Antibody edits against a Weissella universal stress protein

The target is a universal stress protein from Weissella, possibly a single domain of it. Its binding site spans helices and a strand, mixing exposed glutamates with aromatic and aliphatic patches.

Target sequence: MVEAKHFKHVLAAVDDSELGQLALVNAIHQAQEDGSKLTILSVFEADQMNVFDYFSKEKNAAAREDVEQALERYRQVAVDAGVPNIETLLSEGEPGEVIVKDVIPSINPDMVVIGSHSQKGAEKYFGSQSSYVANNAPITVMIVR

Starting antibody Fv: VH: QVQLQESGPGLVKPSETLSLTCTVSGFSLKLHELHWVRQAPGKGLEWLGVIQKSGLTKYNTPFTSRLTISVDTSKNQFSLKLSSVTAADTAVYYCARENLSALAHWGQGTLVTVSS VL: EIVLTQSPDFQSVTPKEKVTITCRASQSIYRSLHWYQQKPDQSPKLLIKHAKTLESGIPSRFSGSGSGTDFTLTINSLEAEDAATYYCQQDYKWPLTFGQGTKLEIK

This is the structural model for those sequences.
């Protein structure tokens, strides 16, 4: 007899796009059902900023604050939904690689929720990041569409 | 829970190298920006430098020729080395971690005295 | 390098008073200013980030305001435990810098 998996720690990759928000609400639903810890992750993609500008605090101050405010809004949505343990995390790089190689090994979630498209625009990162996560993550992957 | 703890010798002779280690728990060094800050007795806080997630370092201007910050992920540690110390380097040394921005997590600090 | 100048350097205060500490930056730093509390023989504790955002677990009597060059930390209805040294810090531009500190003592 195979039993349904109950997730203890859900990771959600979230941005302000329609699919990023769908990932958030589905991750919240899963965490509510299982009483899970929720980590809300946003990833700055390398091609949205050059490496020099990325490391220059003054040139990124407004963009950094915007992402941090967005992460706080996402956190508040989860708080209002009654999720018991919420953390926010900001990382930089290629989203799929960051999730699989850096974040999952570091925080040990047992589920990751991602959208099928990236915030960078559908055609440029269409499917490739979500496909990479699905093929390479050692945990349950939910791809929302 | 996030914890940081400094360790190292409390006394260092002038002209020698000050070496400190920050041992961390509750988070991965690879995901965070890691800082050193010091405070001379009775004085304010002075930022020394950072090792960024990429491995790149930034040092405060007075320390660029003397300061090295490094990380050892296998030991959950990052380190500070300050060469050619003088009495002016006597201070409490703190390690700290950013939380998105701002230094949200600090070690307890360790006093290093530079004296003959 | 960006200089942060705090005022006052020292203030003796009575419990239940409203206390205001200012921090002035030598150039615009947008809202990239953070406030810390340091009690004697303790490490600094983050109170407020991005000028106005209260850190989790910090009492609501603490608030921050400002943008650009002029920033304010306010303690509404001071408590005895708030006796400490307060620092502003900017992370708009390398190197990171701190204000010189403001020491609050209880009368």
């Amino acid at each position: 007899m195979v039993e349904a998996k109950h997730f203890k720690h859900v990771l959600a990759a979230v941005d302000d796009s329609e699919l990023g928000q769908l990932a958030l609400v589905n991750a919240i639903h899963q965490a509510q059902e299982d009483g899970s810890k929720l980590t809300i992750l946003s990833v700055f993609e390398a091609d949205q900023m050059n490496v020099f500008d990325y490391f220059s605090k003054e040139k990124n101050a407004a963009a950094r604050e915007d992402v941090e405010q967005a992460l706080e809004r996402y956190r508040q949505v989860a708080v209002d939904a009654g999720v018991p343990n919420i953390e926010t995390l900001l990382s930089e790089g290629e989203p799929g690689e960051v999730i699989v190689k850096d974040v999952i090994p570091s925080i040990n979630p047992d589920m990751v929720v991602i959208g099928s498209h990236s915030q960078k625009g559908a055609e440029k990162y269409f499917g490739s990041q979500s496909s990479y996560v699905a093929n390479n993550a050692p945990i349950t992957v939910m791809i929302v569409r | 829970q996030v914890q940081l703890q400094e360790s190292g010798p409390g006394l260092v002779k002038p002209s020698e190298t000050l070496s400190l280690t920050c041992t961390v728990s509750g988070f991965s060094l690879k995901l965070h920006e890691l800082h050193w800050v010091r405070q001379a007795p009775g004085k304010g806080l002075e930022w020394l430098g950072v090792i960024q997630k990429s491995g790149l370092t930034k040092y405060n201007t007075p320390f660029t020729s003397r300061l090295t910050i490094s990380v050892d992920t296998s030991k959950n540690q990052f380190s500070l080395k300050l060469s050619s110390v003088t009495a002016a380097d006597t201070a409490v040394y703190y390690c700290a971690r950013e939380n998105l921005s701002a230094l949200a997590h600090w070690g307890q600090g360790t006093l290093v005295t530079v004296s003959s | 390098e960006i200089v942060l100048t705090q005022s006052p350097d020292f203030q003796s205060v009575t419990p239940k008073e409203k206390v205001t500490i200012t921090c002035r930056a030598s150039q615009s730093i947008y809202r990239s200013l953070h406030w810390y509390q340091q009690k004697p023989d303790q490490s600094p504790k983050l109170l407020i980030k991005h000028a106005k955002t209260l850190e989790s677990g910090i009492p609501s009597r603490f608030s921050g305001s400002g943008s650009g060059t002029d920033f304010t930390l306010t303690i509404n209805s001071l408590e005895a435990e708030d006796a400490a040294t307060y620092y502003c810090q900017q992370d708009y531009k390398w190197p990171l810098t701190f204000g010189q500190g403001t020491k609050l003592e209880i009368k």

H: marks the heavy chain and L: the light chain, while target residues have no prefix. Numbering is sequential along each chain. All structures and binding effects here come from computation, and only experiments could confirm them.

In the starting design, H:S28 and H:L31 rest against S106, H:K53 forms a salt bridge with E92, and CDR-H3 meets E68 and L71. The light chain follows the helical stretch from K57 to E65. Each mutant is built from and compared with the current lead, initially this design.

What happens with L:H50E? Predicted affinity decreases. This CDR-L2 histidine grazes E65 and E68, and the mutant cannot be placed reliably on the target. A glutamate here probably suffers repulsion from those acidic neighbours.

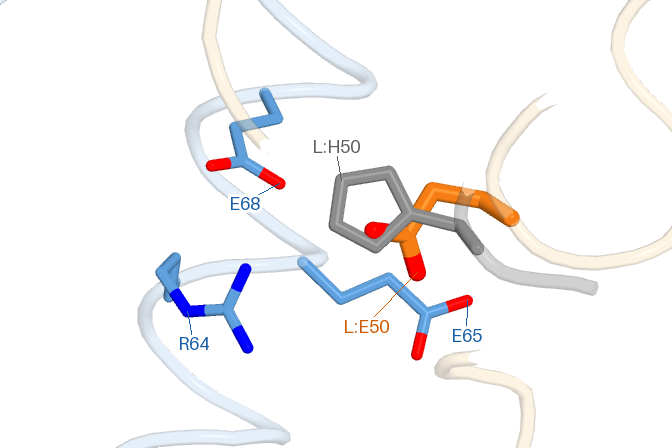
L:H50E beside target R64, E65 and E68, with the old side chain gray, the new one orange and target residues blue. In every panel, a dashed line is a polar contact in that particular model; a bond that most other predictions lack is treated as absent in the text.

How does H:S101K + L:H50K + L:K93R fare? It is expected to hurt binding greatly. In the current lead, H:S101 of CDR-H3 hydrogen-bonds to E68, L:H50 lies nearby, and L:K93 of CDR-L3 rests on E58. The mutant has no dependable bound structure. Positive charge might seem to suit an acidic surface, but a long lysine may not fit where serine makes a short hydrogen bond.

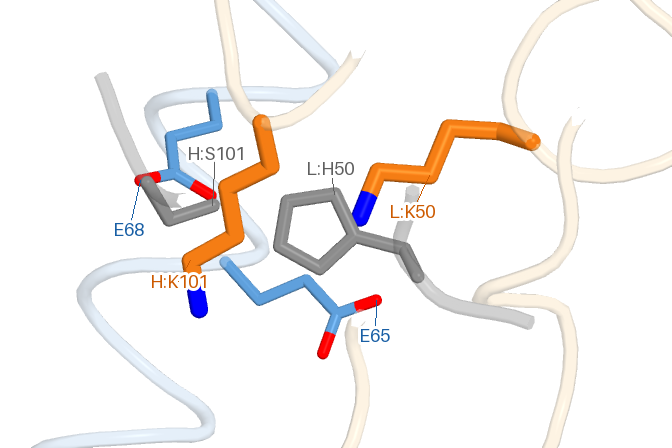
H:S101K and L:H50K with target E65 and E68.

What about H:K58S + H:L100Y? Predicted affinity falls. H:K58 in CDR-H2 has no lasting contact, whereas H:L100 in CDR-H3 nestles against E68 and L71. Tyrosine may be too bulky there, though the mutant's placement is uncertain and either edit could be responsible.

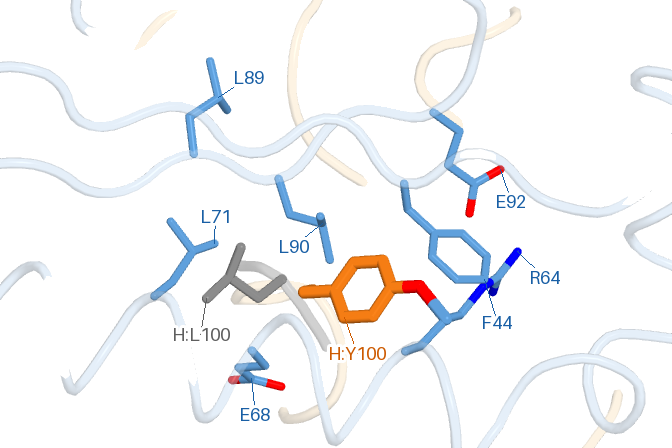
H:L100Y among target F44, R64, E68, L71, L89, L90 and E92.

And H:L100T on its own? This is expected to hurt. Leucine's packing against E68 and L71 gives way to an unresolved arrangement. Threonine is shorter, more polar and branched near the backbone, so it plausibly cannot cover the same surface.

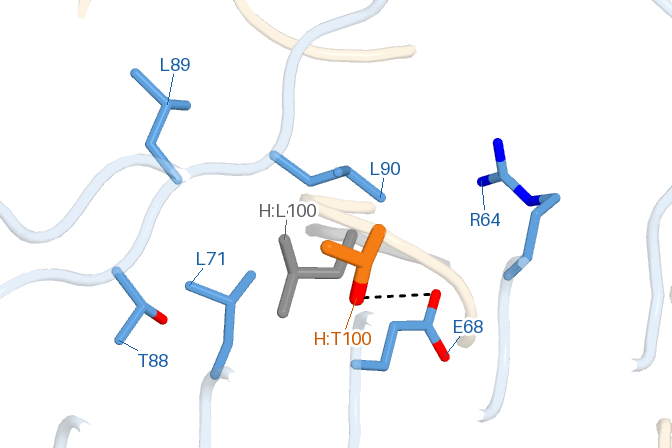
H:L100T among target R64, E68, L71, T88, L89 and L90.

What does L:R31H + L:H50R do? It decreases predicted affinity. L:R31 in CDR-L1 lies against E65 and forms a salt bridge with it, which a shorter, mostly neutral histidine is unlikely to preserve. An arginine replacing L:H50, near E65 and E68, apparently does not compensate, although no trustworthy model shows where it goes.

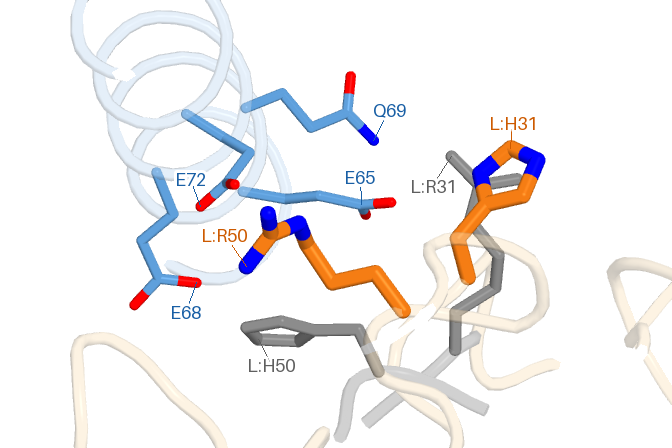
L:R31H and L:H50R with target E65, E68, Q69 and E72.

Which way does H:Q52S + H:K58V go? Predicted affinity increases, and this mutant becomes the current lead. Neither original CDR-H2 residue holds a steady contact, but H:S52 now sits against Y54, and H:V58 against Y54 and F55. Around them, H:E33 gains a hydrogen bond to Y54, H:L56 meets V51, and L:W94 reaches F55. Packing between L:Y30 and E65 is lost, as is that between L:D91 and K57. Trimming long polar side chains probably lets the target's aromatic rings settle closer, with the credit belonging to the pair.

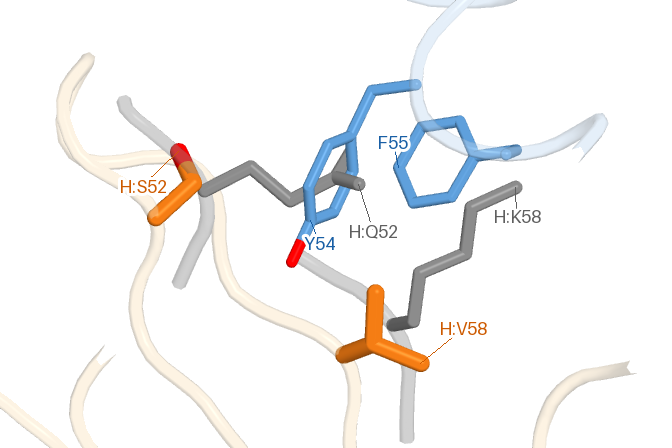
H:Q52S and H:K58V beside target Y54 and F55.

What follows from H:S52M + H:S101K? Predicted affinity drops steeply. The serines being replaced touch Y54 and hydrogen-bond to E68, respectively, and the mutant finds no convincing placement. Both replacements are much longer, so crowding is a reasonable guess at either site.

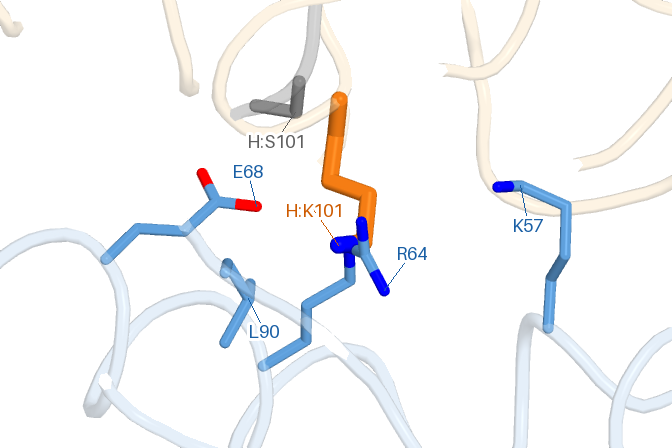
H:S101K, overlaid on the earlier design's pose, with target K57, R64, E68 and L90.

How about H:L100F + L:D91E + L:Y92H? The combination is expected to hurt badly. H:L100 leans on E68 and L71, while in CDR-L3, L:D91 skims K57. L:Y92 covers E58 and A61 and shares a backbone hydrogen bond with E58. Histidine could keep that bond in principle but offers a smaller ring, and phenylalanine may fit the leucine's space poorly. The mutant's contacts are too uncertain to tell.

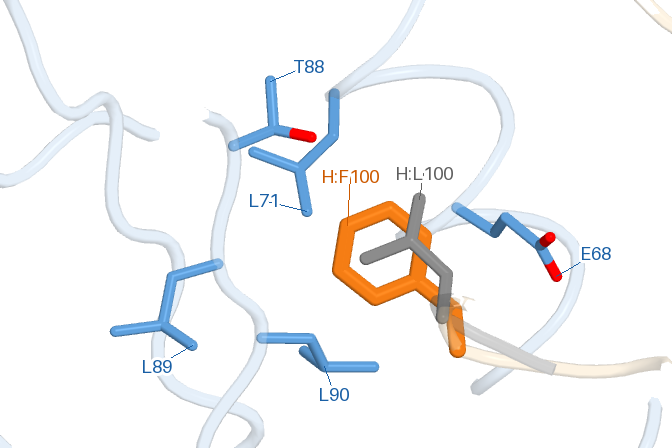
H:L100F among target E68, L71, T88, L89 and L90.

Does L:H50N + L:W94Y help or hurt? It is expected to hurt. In the current lead, L:H50 contacts E65 and hydrogen-bonds to E68, and asparagine does the same. In CDR-L3, however, L:W94 spans Y54, F55 and K57, while tyrosine keeps only F55. H:V58 also loses Y54, although L:D91 gains a salt bridge with K57. The loss of tryptophan's broad ring is the likelier cause.

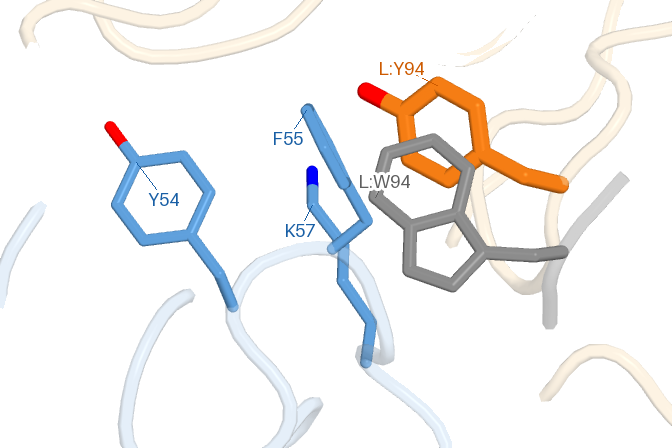
L:W94Y with target Y54, F55 and K57.

What is the effect of H:S28I? Predicted affinity decreases sharply. This CDR-H1 serine sits against S106, and with isoleucine the complex is no longer well defined. The edit stands alone, which suggests that this spot has little tolerance for a bulkier, branched, nonpolar side chain.

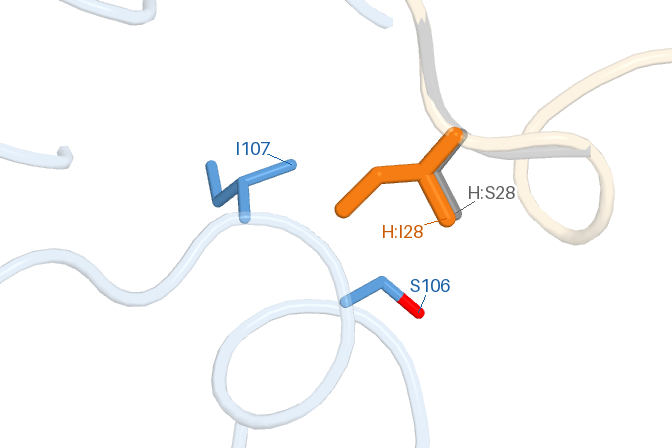
H:S28I, overlaid on the earlier design's pose, beside target S106 and I107.

Where does H:L31Y + H:L56I + L:D91T land? Its predicted affinity is far below the current lead's. H:L31 in CDR-H1 fits against L89, V103 and S106, H:L56 in CDR-H2 touches V51, and L:D91 just brushes K57. Tyrosine could overfill the largely nonpolar patch around H:L31, but without a reliable structure the blame stays shared.

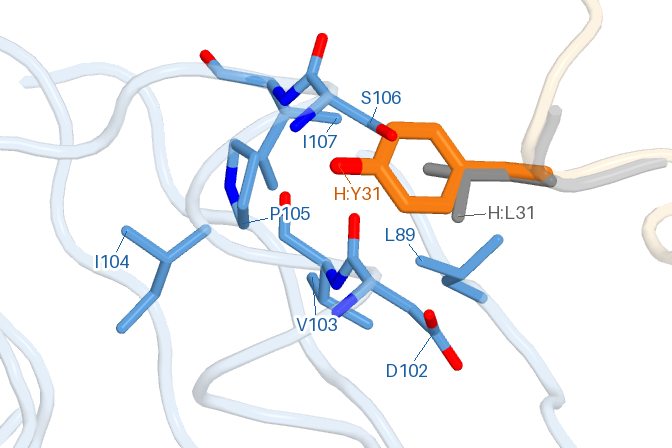
H:L31Y, overlaid on the earlier design's pose, with target L89 and D102 through I107.

What should we expect of H:L31R + H:S101N? Predicted affinity decreases greatly. Arginine puts a charge where leucine meets nonpolar L89 and V103, and asparagine alters the reach of the group that bonds to E68. Either could disturb the fit, and the new contacts cannot be read with confidence.

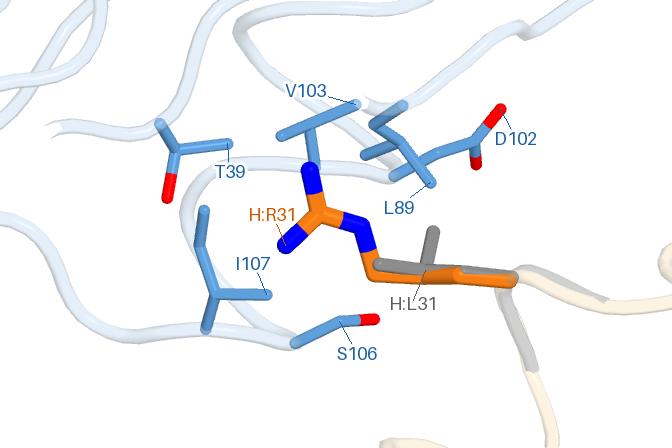
H:L31R, overlaid on the earlier design's pose, with target T39, L89, D102, V103, S106 and I107.

How does H:H32P + L:R31N + L:H50Y compare? It is expected to hurt severely. H:H32 only grazes L89, but proline could reshape CDR-H1. Neutral asparagine cannot keep the salt bridge from L:R31 to E65, and tyrosine enlarges the residue facing E65 and E68. No clear bound arrangement emerges to separate these possibilities.

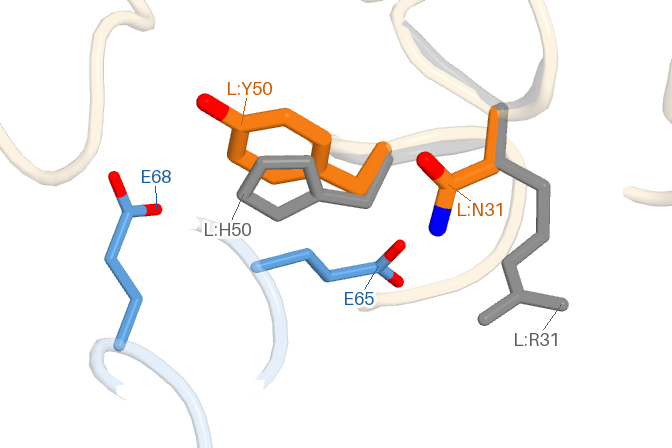
L:R31N and L:H50Y, overlaid on the earlier design's pose, with target E65 and E68.

What happens with L:Y30I? Predicted affinity increases greatly, making this mutant the current lead. The CDR-L1 isoleucine lies on A61 and A62, just as tyrosine does, and L:H50 gains packing against E68. A compact aliphatic group may suit the alanine methyls better than a large ring, but the contacts alone do not explain so large a gain.

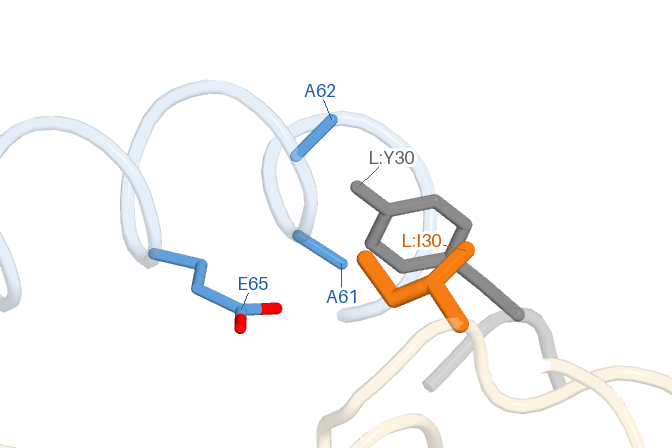
L:Y30I beside target A61, A62 and E65.

What comes of H:E33D + H:N99H + L:S32A? It is expected to help, and all three edits pass into the current lead. In CDR-H1, the shorter H:D33 keeps the hydrogen bond to Y54. In CDR-H3, asparagine hardly reaches T88, whereas H:H99 both presses against it and hydrogen-bonds to it. The CDR-L1 alanine gives up serine's faint contact with E65. Elsewhere, H:S28 gains a hydrogen bond to S106, H:S101 adds a backbone hydrogen bond to E68, and L:R31 settles against E65. Histidine's flat, polar ring seems well matched to threonine's methyl and hydroxyl, though its contribution is not isolated.

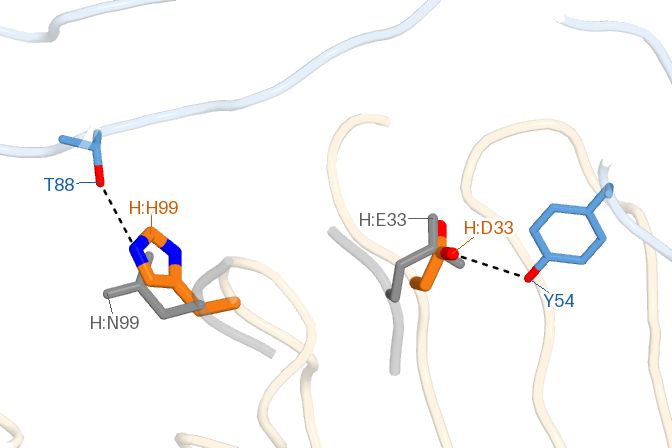
H:E33D and H:N99H with target Y54 and T88.

Which way does H:V58F + L:H50Y + L:W94Y go? Predicted affinity decreases. H:F58 keeps valine's contact with F55 but loses Y54. L:Y94 still lies against Y54 and K57 but loses F55, and it hydrogen-bonds to Y54 in place of tryptophan's bond to that residue's backbone. L:Y50 stays on E68, adding a hydrogen bond there and packing against E65. Meanwhile H:K53 loses its hydrogen bond to the L90 backbone, H:L56 leaves F55, and H:S101 loses its backbone bond to E68. A poorer fit around Y54 and F55 probably outweighs the added contacts.

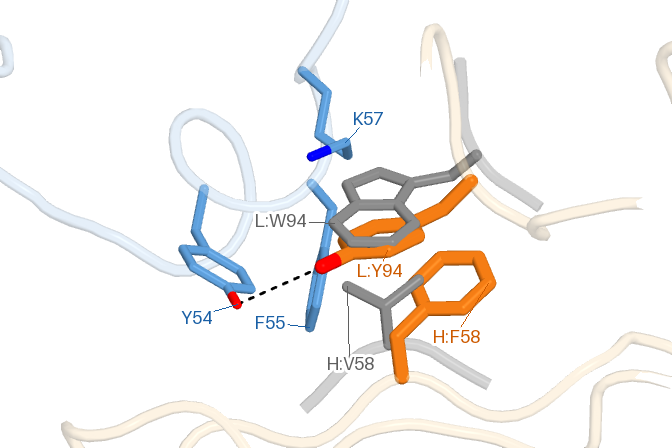
H:V58F and L:W94Y with target Y54, F55 and K57.

The best design overall carries H:E33D + H:Q52S + H:K58V + H:N99H + L:Y30I + L:S32A. Its predicted affinity is far above the starting design's, and its interface is modelled with confidence.

Final sequence: VH: QVQLQESGPGLVKPSETLSLTCTVSGFSLKLHDLHWVRQAPGKGLEWLGVISKSGLTVYNTPFTSRLTISVDTSKNQFSLKLSSVTAADTAVYYCAREHLSALAHWGQGTLVTVSS VL: EIVLTQSPDFQSVTPKEKVTITCRASQSIIRALHWYQQKPDQSPKLLIKHAKTLESGIPSRFSGSGSGTDFTLTINSLEAEDAATYYCQQDYKWPLTFGQGTKLEIK

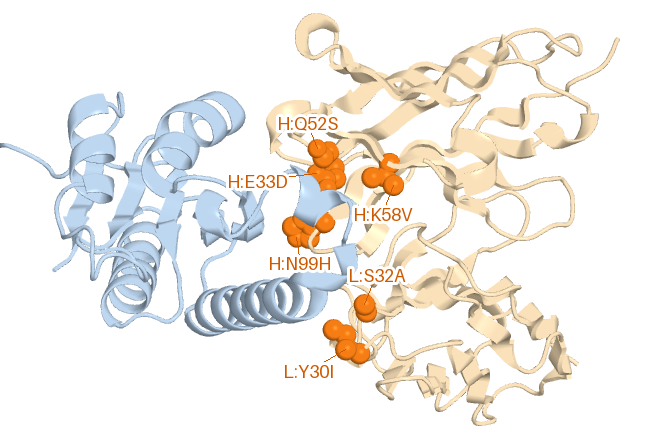
The whole final complex, with the target pale blue, the binder pale orange and side chains that differ from the start as orange spheres.

So what does this target want from a binder? On its nonpolar patches, the predictions favor aliphatic side chains of moderate size: L:I30 on A61 and A62, H:L31 against L89 and V103, and H:L100 against L71. Around Y54 and F55, they favor small H:S52, aliphatic H:L56 and H:V58, and the broad ring of L:W94, with H:D33 supplying a hydrogen bond.

The favored polar contacts are closely fitted ones: H:S28 with S106, H:H99 with T88, and H:S101 with E68, beside L:H50. Modelled salt bridges join L:R31 to E65, framework residue L:K49 to E72, H:K53 to E92 and L:D91 to K57, while L:Y92 and L:K93 hold on to E58.

The predictions argue most directly against isoleucine in place of H:S28, threonine in place of H:L100, and glutamate in place of L:H50. Less directly, because those edits come in groups, they discourage enlarging H:L31, H:S52, H:L100 or H:S101, shrinking L:W94, removing the charge of L:R31, and adding positive charge merely because the surface is acidic.